# Reading a nanobody interface on peptidylprolyl isomerase, one swap at a time

The target is peptidylprolyl isomerase; its sequence, which may be one domain of it, is: MTRLPRSTRLLWLIPLLALAGCSGGEAVTKQSIAKARKVWARAQIDDYDLDWTSSGTNNAYYRVTVRNGRVRSLEQVLPEGRTVELHPGKPEYFGVDGLFLTMAEELAQLGTDRPFGQAKGSKAVLLFTPDPKYGYPQSYRRDIVGATLPVAIDVVRFVPNPPRTKPSL

The starting nanobody, numbered sequentially from its first residue, is: QVQLVESGGGLVQAGGSLRLSCGASGTNISDYDMGWYRQASGKQRELVASITITGKTNYADSVKGRFTISRDNAKNTVYLQMNSLKPEDTAVYYCKAELLRPIRIYEYWGQGTQVTVSS

Predicted structure:
Amino acid sequence: MTRLPRSTRLLWLIPLLALAGCSGGEAVTKQSIAKARKVWARAQIDDYDLDWTSSGTNNAYYRVTVRNGRVRSLEQVLPEGRTVELHPGKPEYFGVDGLFLTMAEELAQLGTDRPFGQAKGSKAVLLFTPDPKYGYPQSYRRDIVGATLPVAIDVVRFVPNPPRTKPSL
Amino acid sequence: QVQLVESGGGLVQAGGSLRLSCGASGTNISDYDMGWYRQASGKQRELVASITITGKTNYADSVKGRFTISRDNAKNTVYLQMNSLKPEDTAVYYCKAELLRPIRIYEYWGQGTQVTVSS
């Protein structure tokens, strides 16, 4: 299958096999985010452990504990394996609901004069893969035609309803 | 458009005290985690102290018990109280404002203020 002219490298619909065989996923839209959010909300998971990575302009490994619907702890795992506890002002951005907000904010960038800090008219492809059982963003990708640094989020560990030390309180 | 301006640096004798100030403009620091960093000549910039939106603090081991970070959101200003100063505290001190997000980190830095501790 031959590629279309280089000025039209948007691939979100045009080769279905390329979506399945490459950095696949569905297009990030208000509708696709809302659909995945509904699956997540119906699962009613208030307690979970979440490990995820960001790559691109910010390379990080985050270890997140959520209890009673709130981020209880946030750590960054450094390349040498040491952990650092983080205390951001808005820790909610690091749980599943925060990953949905991040994708919504990324989508909103497409309508700006300098999307992602790029020149007006730059073409960006935003894809994500919802977890089929729980709906959380299992992966997210932003690729910009002509840019050399793609951005990614990858959930590497999700444990719903982890065992607790219930008798202690 | 966001600007941070440090002040309060200078020359001080060992055992003395200084108070650094970081005034912000073009933003409201109530939305930011704030920090003080320092860079001694020929060395990498290192964290000295940080304070979150909610006032939670963190300190480098080398300054614990001697330095105190604080914020005054009404004055749009962050402070570093430095007591019991040592010659090894000599550095350029930088203020940082950070909005921590999953894949976008907005970082703003001041120009720095020199602190020199003589023995």
């Amino acid at each position: 299958m031959t590629r279309l002219p280089r000025s039209t490298r948007l691939l979100w619909l045009i080769p279905l096999l390329a979506l399945a065989g490459c950095s696949g996923g569905e297009a990030v839209t208000k509708q696709s985010i809302a659909k995945a959010r509904k699956v997540w909300a119906r699962a009613q998971i208030d307690d979970y452990d979440l490990d995820w990575t960001s790559s691109g302009t910010n390379n990080a490994y985050y270890r997140v504990t959520v209890r009673n619907g709130r981020v209880r702890s946030l750590e960054q795992v450094l390349p040498e394996g040491r952990t650092v506890e983080l205390h951001p002002g808005k820790p909610e951005y690091f749980g599943v609901d925060g990953l949905f907000l991040t994708m919504a904010e990324e989508l909103a960038q497409l309508g700006t004069d300098r999307p992602f800090g790029q020149a007006k008219g730059s073409k960006a492809v935003l894809l994500f893969t919802p977890d089929p059982k729980y709906g959380y963003p299992q992966s997210y990708r932003r690729d910009i035609v002509g840019a050399t640094l793609p951005v990614a989020i990858d959930v590497v560990r999700f444990v719903p309803n982890p065992p607790r030390t219930k008798p202690s309180l | 458009q966001v600007q941070l301006v440090e002040s309060g640096g200078g020359l001080v004798q060992a055992g003395g005290s200084l108070r650094l100030s970081c005034g912000a403009s073009g933003t409201n620091i109530s939305d930011y985690d704030m920090g003080w960093y320092r860079q001694a000549s020929g060395k990498q910039r290192e964290l000295v102290a940080s304070i979150t939106i909610t006032g939670k603090t963190n300190y480098a081991d080398s300054v614990k018990g001697r330095f105190t970070i604080s914020r005054d959101n009404a004055k749009n200003t962050v402070y570093l109280q430095m007591n019991s100063l040592k010659p090894e505290d000599t550095a350029v001190y930088y203020c940082k404002a950070e909005l921590l997000r999953p894949i976008r980190i907005y970082e703003y830095w001041g120009q720095g203020t020199q602190v020199t501790v003589s023995s």

Everything below, structures and outcomes alike, is computed by a structure prediction model, and no experiment has checked it.

## Trial 1: L100A

Q: L100 sits in the binder's CDR3, where it rests against P88 and F94 of the target. Relative to the current lead, here the starting design, is the L100A variant predicted to be a tighter or a looser binder?

A: Looser, by prediction. The model finds no placement of A100 it trusts, so its contacts can't be read. Alanine is much smaller than leucine, and probably leaves the greasy spot by F94 poorly filled. The lead stays as it was.

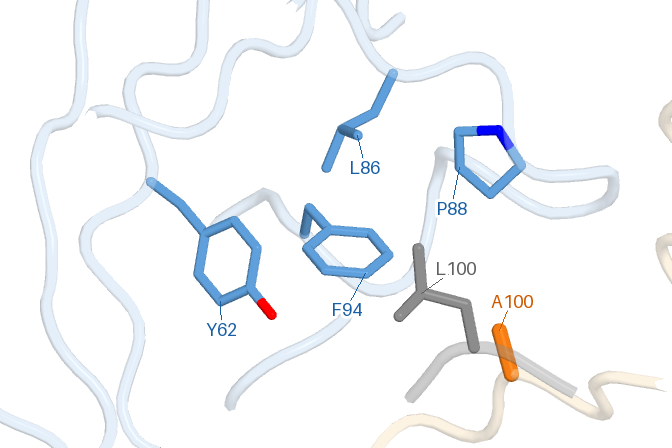
L100A laid onto the earlier design's pose, with the old side chain in gray, the new one in orange and the target's Y62, L86, P88 and F94 in blue. Only one of the repeated predictions is pictured each time, with dashes for its possible hydrogen bonds; only those that persist from model to model count as bonds in the text.

## Trial 2: I105L

Q: I105, also in CDR3, lies against the target's N58. True or false: the I105L variant is predicted to outperform the current lead in binding the target?

A: False; the two are predicted to tie. L105 just grazes N58. Both side chains are greasy and equal in size, and the looser touch on a polar residue seems to cost little. The lead is unchanged.

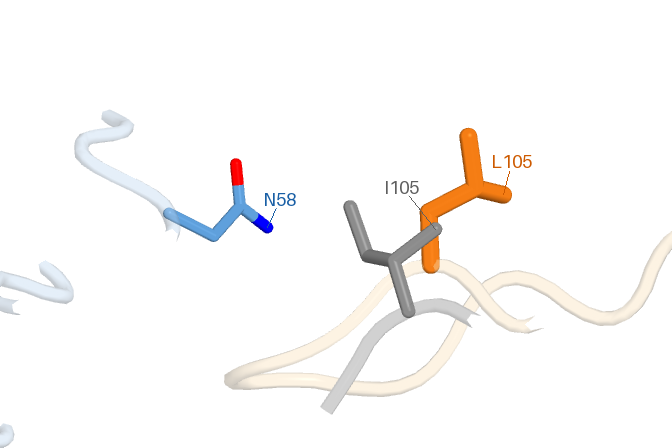
I105L beside the target's N58.

## Trial 3: L100V

Q: Back to L100 and its contacts with the target's P88 and F94. We are deciding which designs to keep, so may I ask whether the L100V variant is expected to bind worse than the current lead?

A: Yes, worse than the lead, by prediction. Again the model can't settle on a pose for the new residue. Valine is greasy but one carbon shorter than leucine, so it may not reach far enough. L100 stays.

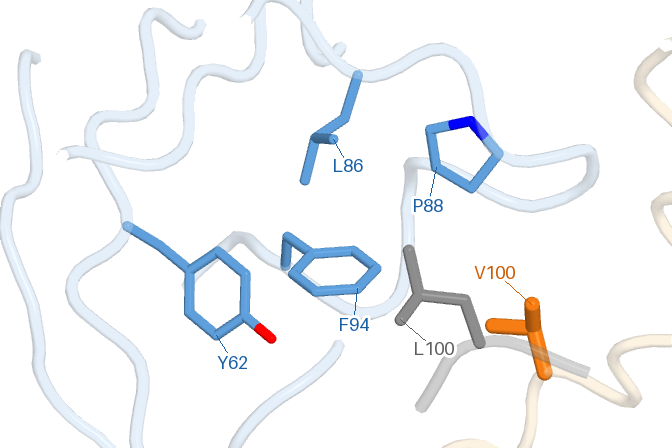
L100V laid onto the earlier design's pose, near the target's Y62, L86, P88 and F94.

## Trial 4: L100I

Q: Isoleucine has the same number of carbons as leucine, but branches closer to the backbone. L100 still touches the target's P88 and F94. Tighter or looser predicted binding after L100I?

A: Looser, in the model's estimate. No trustworthy pose emerges for I100 either. Since size and greasiness are matched, the shape of the side chain may be what matters. The lead keeps L100.

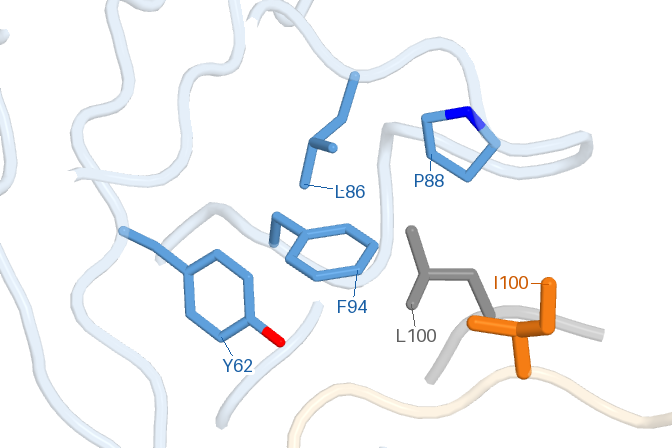
L100I near the target's Y62, L86, P88 and F94.

## Trial 5: P102T

Q: P102, in CDR3, nestles among the target's W52, Y93 and T102, and its backbone hydrogen-bonds to S54. Relative to the current lead, is the P102T variant predicted to bind more tightly or more loosely?

A: More loosely, by prediction. The pose of T102 in the binder is too uncertain to read. Threonine swaps proline's rigid, greasy ring for a smaller-surfaced, polar side chain, which probably suits the aromatic W52 and Y93 less well. P102 stays.

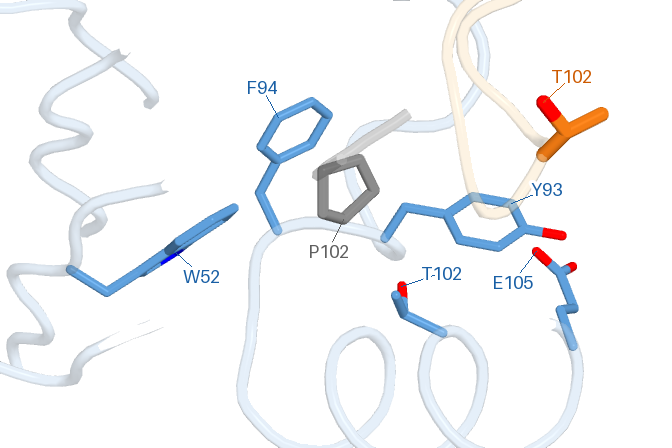
P102T laid onto the earlier design's pose, near the target's W52, Y93, F94, T102 and E105.

## Trial 6: M34V

Q: M34 belongs to CDR1 and makes no lasting contact with the target. True or false: the M34V variant is predicted to outperform the current lead?

A: True; it is predicted to outperform it. V34 doesn't touch the target either, so the contacts don't explain the gain. An effect inside the nanobody is possible, but nothing here shows one. V34 is carried forward in the new lead.

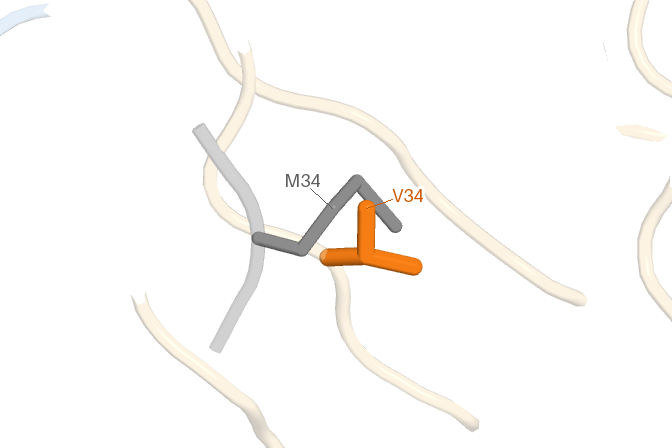
M34V in the binder, with no target residue close enough to be drawn.

## Trial 7: I53V

Q: In the lead with V34, the CDR2 residue I53 sits against the target's P88. We are deciding what to keep: is the I53V variant expected to bind worse than the current lead?

A: No, it is expected to bind better. V53 rests on the target's G89 instead, and the binder's D31 now lies against K90. The slimmer side chain may let the loop sit more comfortably here. V53 joins V34 in the lead.

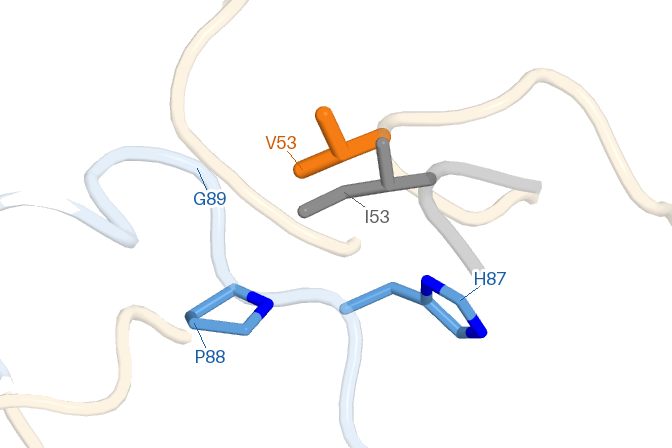
I53V near the target's H87, P88 and G89.

## Trial 8: I103Q

Q: I103, in CDR3, touches four target residues: T102, E106, V151 and I153. Tighter or looser predicted binding after I103Q?

A: Much looser, by prediction. Q103 keeps only the contact with E106. Glutamine is polar, and it likely makes a poor replacement for isoleucine beside the greasy V151 and I153. The lead keeps I103.

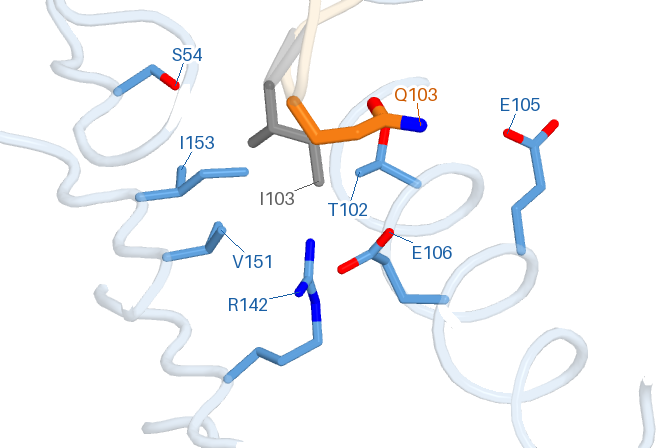
I103Q near the target's S54, T102, E105, E106, R142, V151 and I153.

## Trial 9: L100R

Q: In the current lead, L100 rests against the target's F94. Relative to that lead, is the L100R variant predicted to be a tighter or a looser binder?

A: Looser, by prediction. R100 still reaches F94 and adds the target's L86, yet the extra contact doesn't pay off. A positive charge is probably unwelcome next to these greasy side chains. L100 remains.

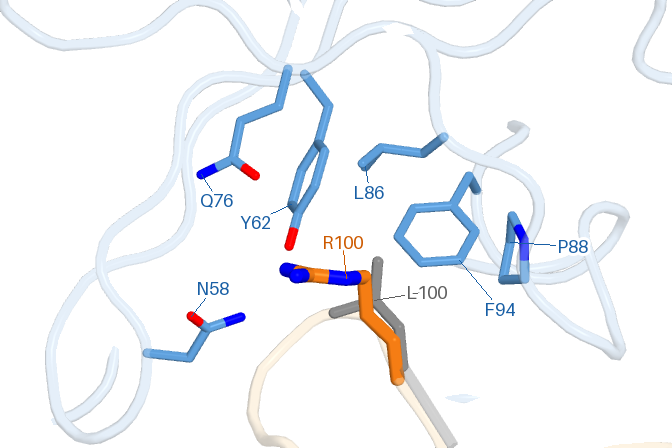
L100R near the target's N58, Y62, Q76, L86, P88 and F94.

## Trial 10: V53Y

Q: V53, the CDR2 residue now in the lead, sits on the target's G89. True or false: the V53Y variant is predicted to outperform the current lead?

A: False; it is predicted to underperform by a wide margin. Y53 stays on G89, and its side chain even hydrogen-bonds to that residue's backbone. The contacts don't account for the loss, though tyrosine's bulk may be too much for this spot. V53 stays.

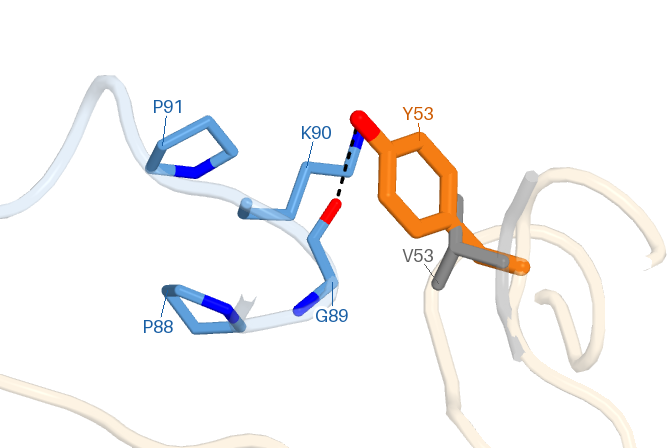
V53Y with the old binder laid onto the new pose, near the target's P88, G89, K90 and P91.

## Trial 11: L100F

Q: L100 still leans on the target's F94, and the incoming side chain is aromatic too. Is the L100F variant expected to bind worse than the current lead, for anyone deciding what to keep?

A: Yes, far worse, by prediction. F100 holds no lasting contact with the target, although the backbone of the binder's P102 gains a hydrogen bond to N58. The larger, rigid ring probably doesn't fit where leucine did. The lead is unchanged.

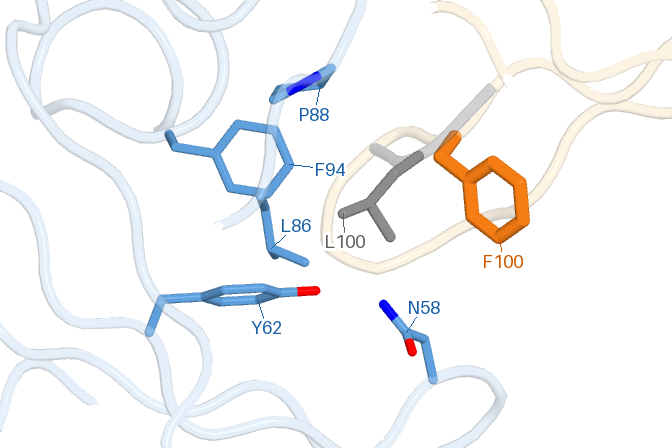
L100F near the target's N58, Y62, L86, P88 and F94.

## Trial 12: R104Q

Q: R104, in CDR3, brushes the target's N58. Tighter or looser predicted binding after R104Q?

A: Neither, really; the model places the two level. Q104 brushes T57 and N58. The arginine's charge had no partner on the target, so removing it plausibly costs nothing. With no gain, R104 stays.

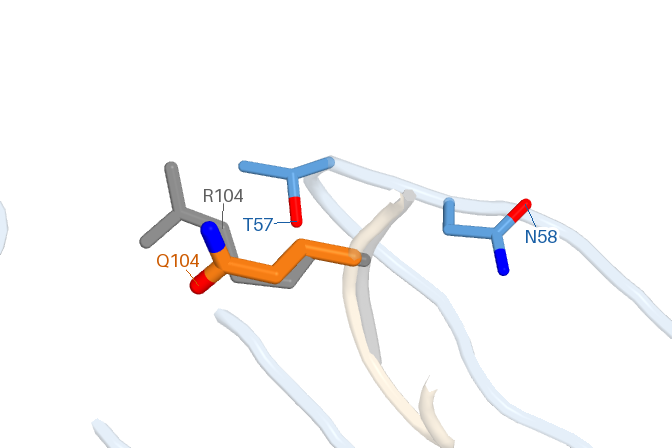
R104Q near the target's T57 and N58.

## Trial 13: I103N

Q: I103 is again in play, with its contacts to the target's T102, E106, V151 and I153. Relative to the current lead, is the I103N variant predicted to be a tighter or a looser binder?

A: Neither; predicted affinity matches the lead. N103 gives up V151 and I153 but keeps T102 and E106, with hydrogen bonds to E106 and, through its backbone, to T57. Nearby, P102 loses its backbone bond to S54 and touches the target's L99, while I105 rests on N58. The new polar bonds may offset the lost greasy contacts. I103 stays.

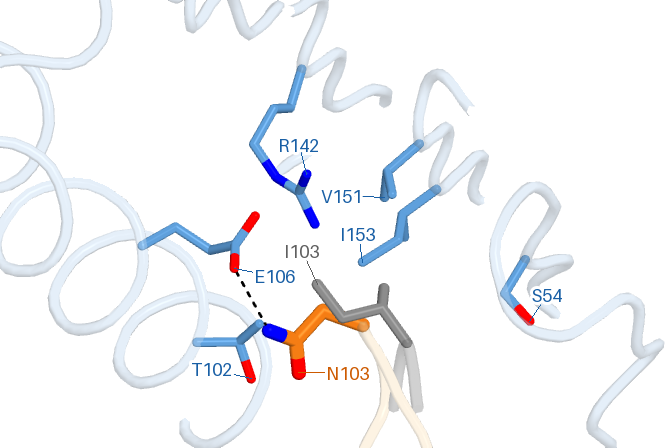
I103N near the target's S54, T102, E106, R142, V151 and I153.

## Trial 14: I103Y

Q: The same I103, with the same four target contacts, now gives way to a large aromatic residue. True or false: the I103Y variant is predicted to outperform the current lead?

A: False; it is predicted to fall far behind. Y103 keeps all four contacts, adds a hydrogen bond to E106, and bonds through its backbone to T57 and N58. On paper that looks richer, so the contacts don't explain the loss; tyrosine's size is one suspect. I103 stays.

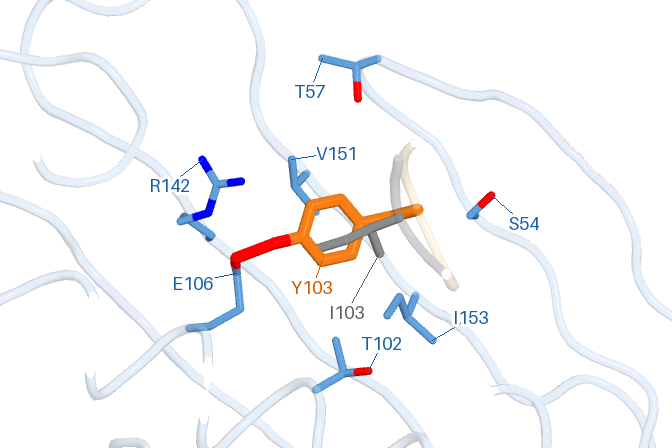
I103Y near the target's S54, T57, T102, E106, R142, V151 and I153.

## Trial 15: R101M

Q: R101, in CDR3, lies against the target's Y93, hydrogen-bonds to it, and forms a salt bridge with E105. Should we expect the R101M variant to bind worse than the current lead?

A: No, it is expected to bind better. M101 rests on the target's K90 and Y93, and the polar links are gone, as is a salt bridge between the binder's D31 and K90. Perhaps a long, uncharged side chain simply suits Y93 better than a charged one. M101 joins V34 and V53 in the lead.

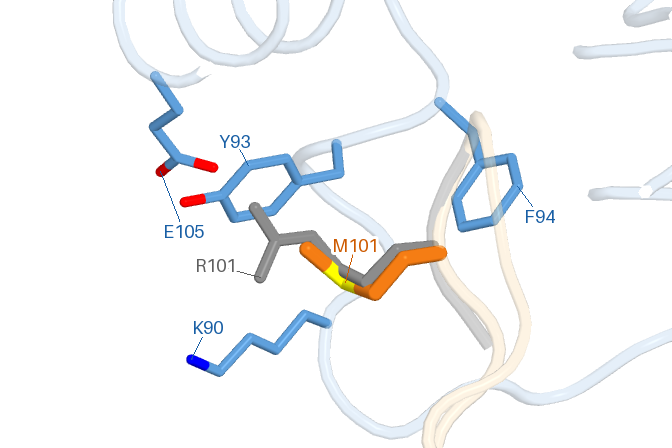
R101M near the target's K90, Y93, F94 and E105.

## Trial 16: T54I

Q: T54, in CDR2, sits against the target's H87. Tighter or looser predicted binding after T54I?

A: Neither, by prediction. I54 rests on H87 just as T54 does. Trading a small polar side chain for a larger greasy one seems not to matter at this contact. T54 stays.

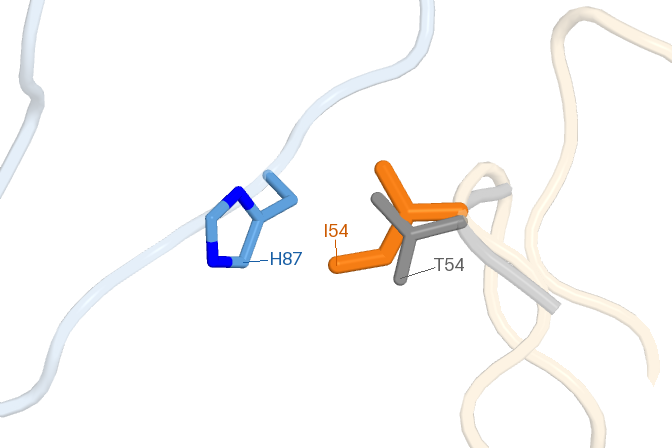
T54I near the target's H87.

## Trial 17: L100H

Q: L100 holds its place against the target's F94. Relative to the current lead, is the L100H variant predicted to be a tighter or a looser binder?

A: Looser, and by a large margin in the prediction. H100 only skims P88 and F94. P102 picks up contact with F94 and a backbone hydrogen bond to N58, without making up the difference. Histidine's polar ring is likely a poor stand-in for greasy leucine. L100 stays.

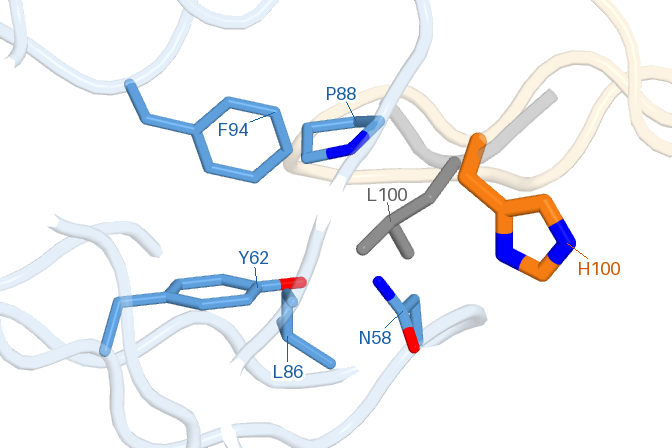
L100H near the target's N58, Y62, L86, P88 and F94.

## Trial 18: I103L

Q: I103 still touches the target's T102, E106, V151 and I153. True or false: the I103L variant is predicted to outperform the current lead?

A: False; the two are predicted to tie. L103 keeps all four contacts and gains a backbone hydrogen bond to T57, while P102 loses its own to S54. Leucine is as greasy and as large as isoleucine, which may be why little changes. The lead keeps I103.

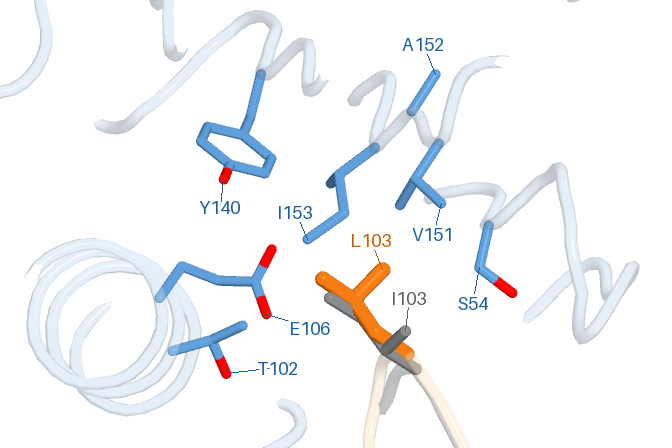
I103L near the target's S54, T102, E106, Y140, V151, A152 and I153.

## The final design

The overall best is the lead from the R101M trial. It carries M34V, I53V and R101M, and is predicted to bind far better than the starting design: QVQLVESGGGLVQAGGSLRLSCGASGTNISDYDVGWYRQASGKQRELVASITVTGKTNYADSVKGRFTISRDNAKNTVYLQMNSLKPEDTAVYYCKAELLMPIRIYEYWGQGTQVTVSS

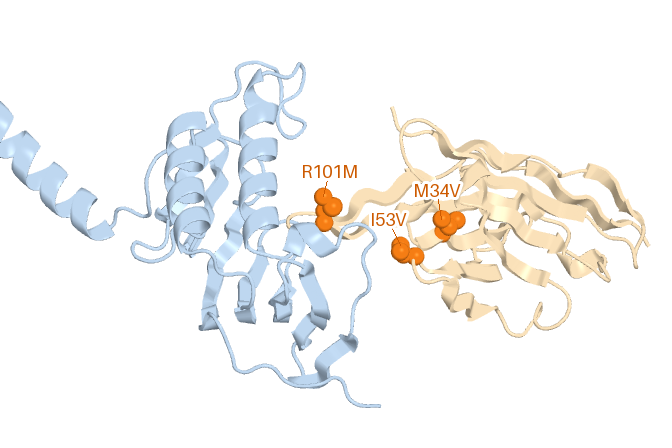
The whole final complex, with the target in pale blue, the binder in pale orange, and the side chains that differ from the start as orange spheres.

## What this target wants from a binder

The predictions favor a CDR3 that presents greasy side chains. At position 100, keep leucine against the target's F94: smaller, differently branched, aromatic and charged replacements all fare worse. At 103, isoleucine or leucine suits the patch formed by T102, E106, V151 and I153. Asparagine ties there, but glutamine and tyrosine fall far behind, so neither polarity nor contact count settles the matter alone.

Keep proline at 102, by W52 and Y93; threonine, the only alternative tried, does worse. At 101, the predictions prefer methionine on K90 and Y93 to arginine with its salt bridge.

In CDR2, position 53 favors a compact valine near G89, and tyrosine is best avoided. Positions 54, 104 and 105 each tolerate the one swap tried, so they look like less pressing places to seek gains. Valine at 34 helps for reasons the contacts don't reveal.

The broader lesson is to value fit over tally: several variants gain contacts or hydrogen bonds and are still predicted to bind worse.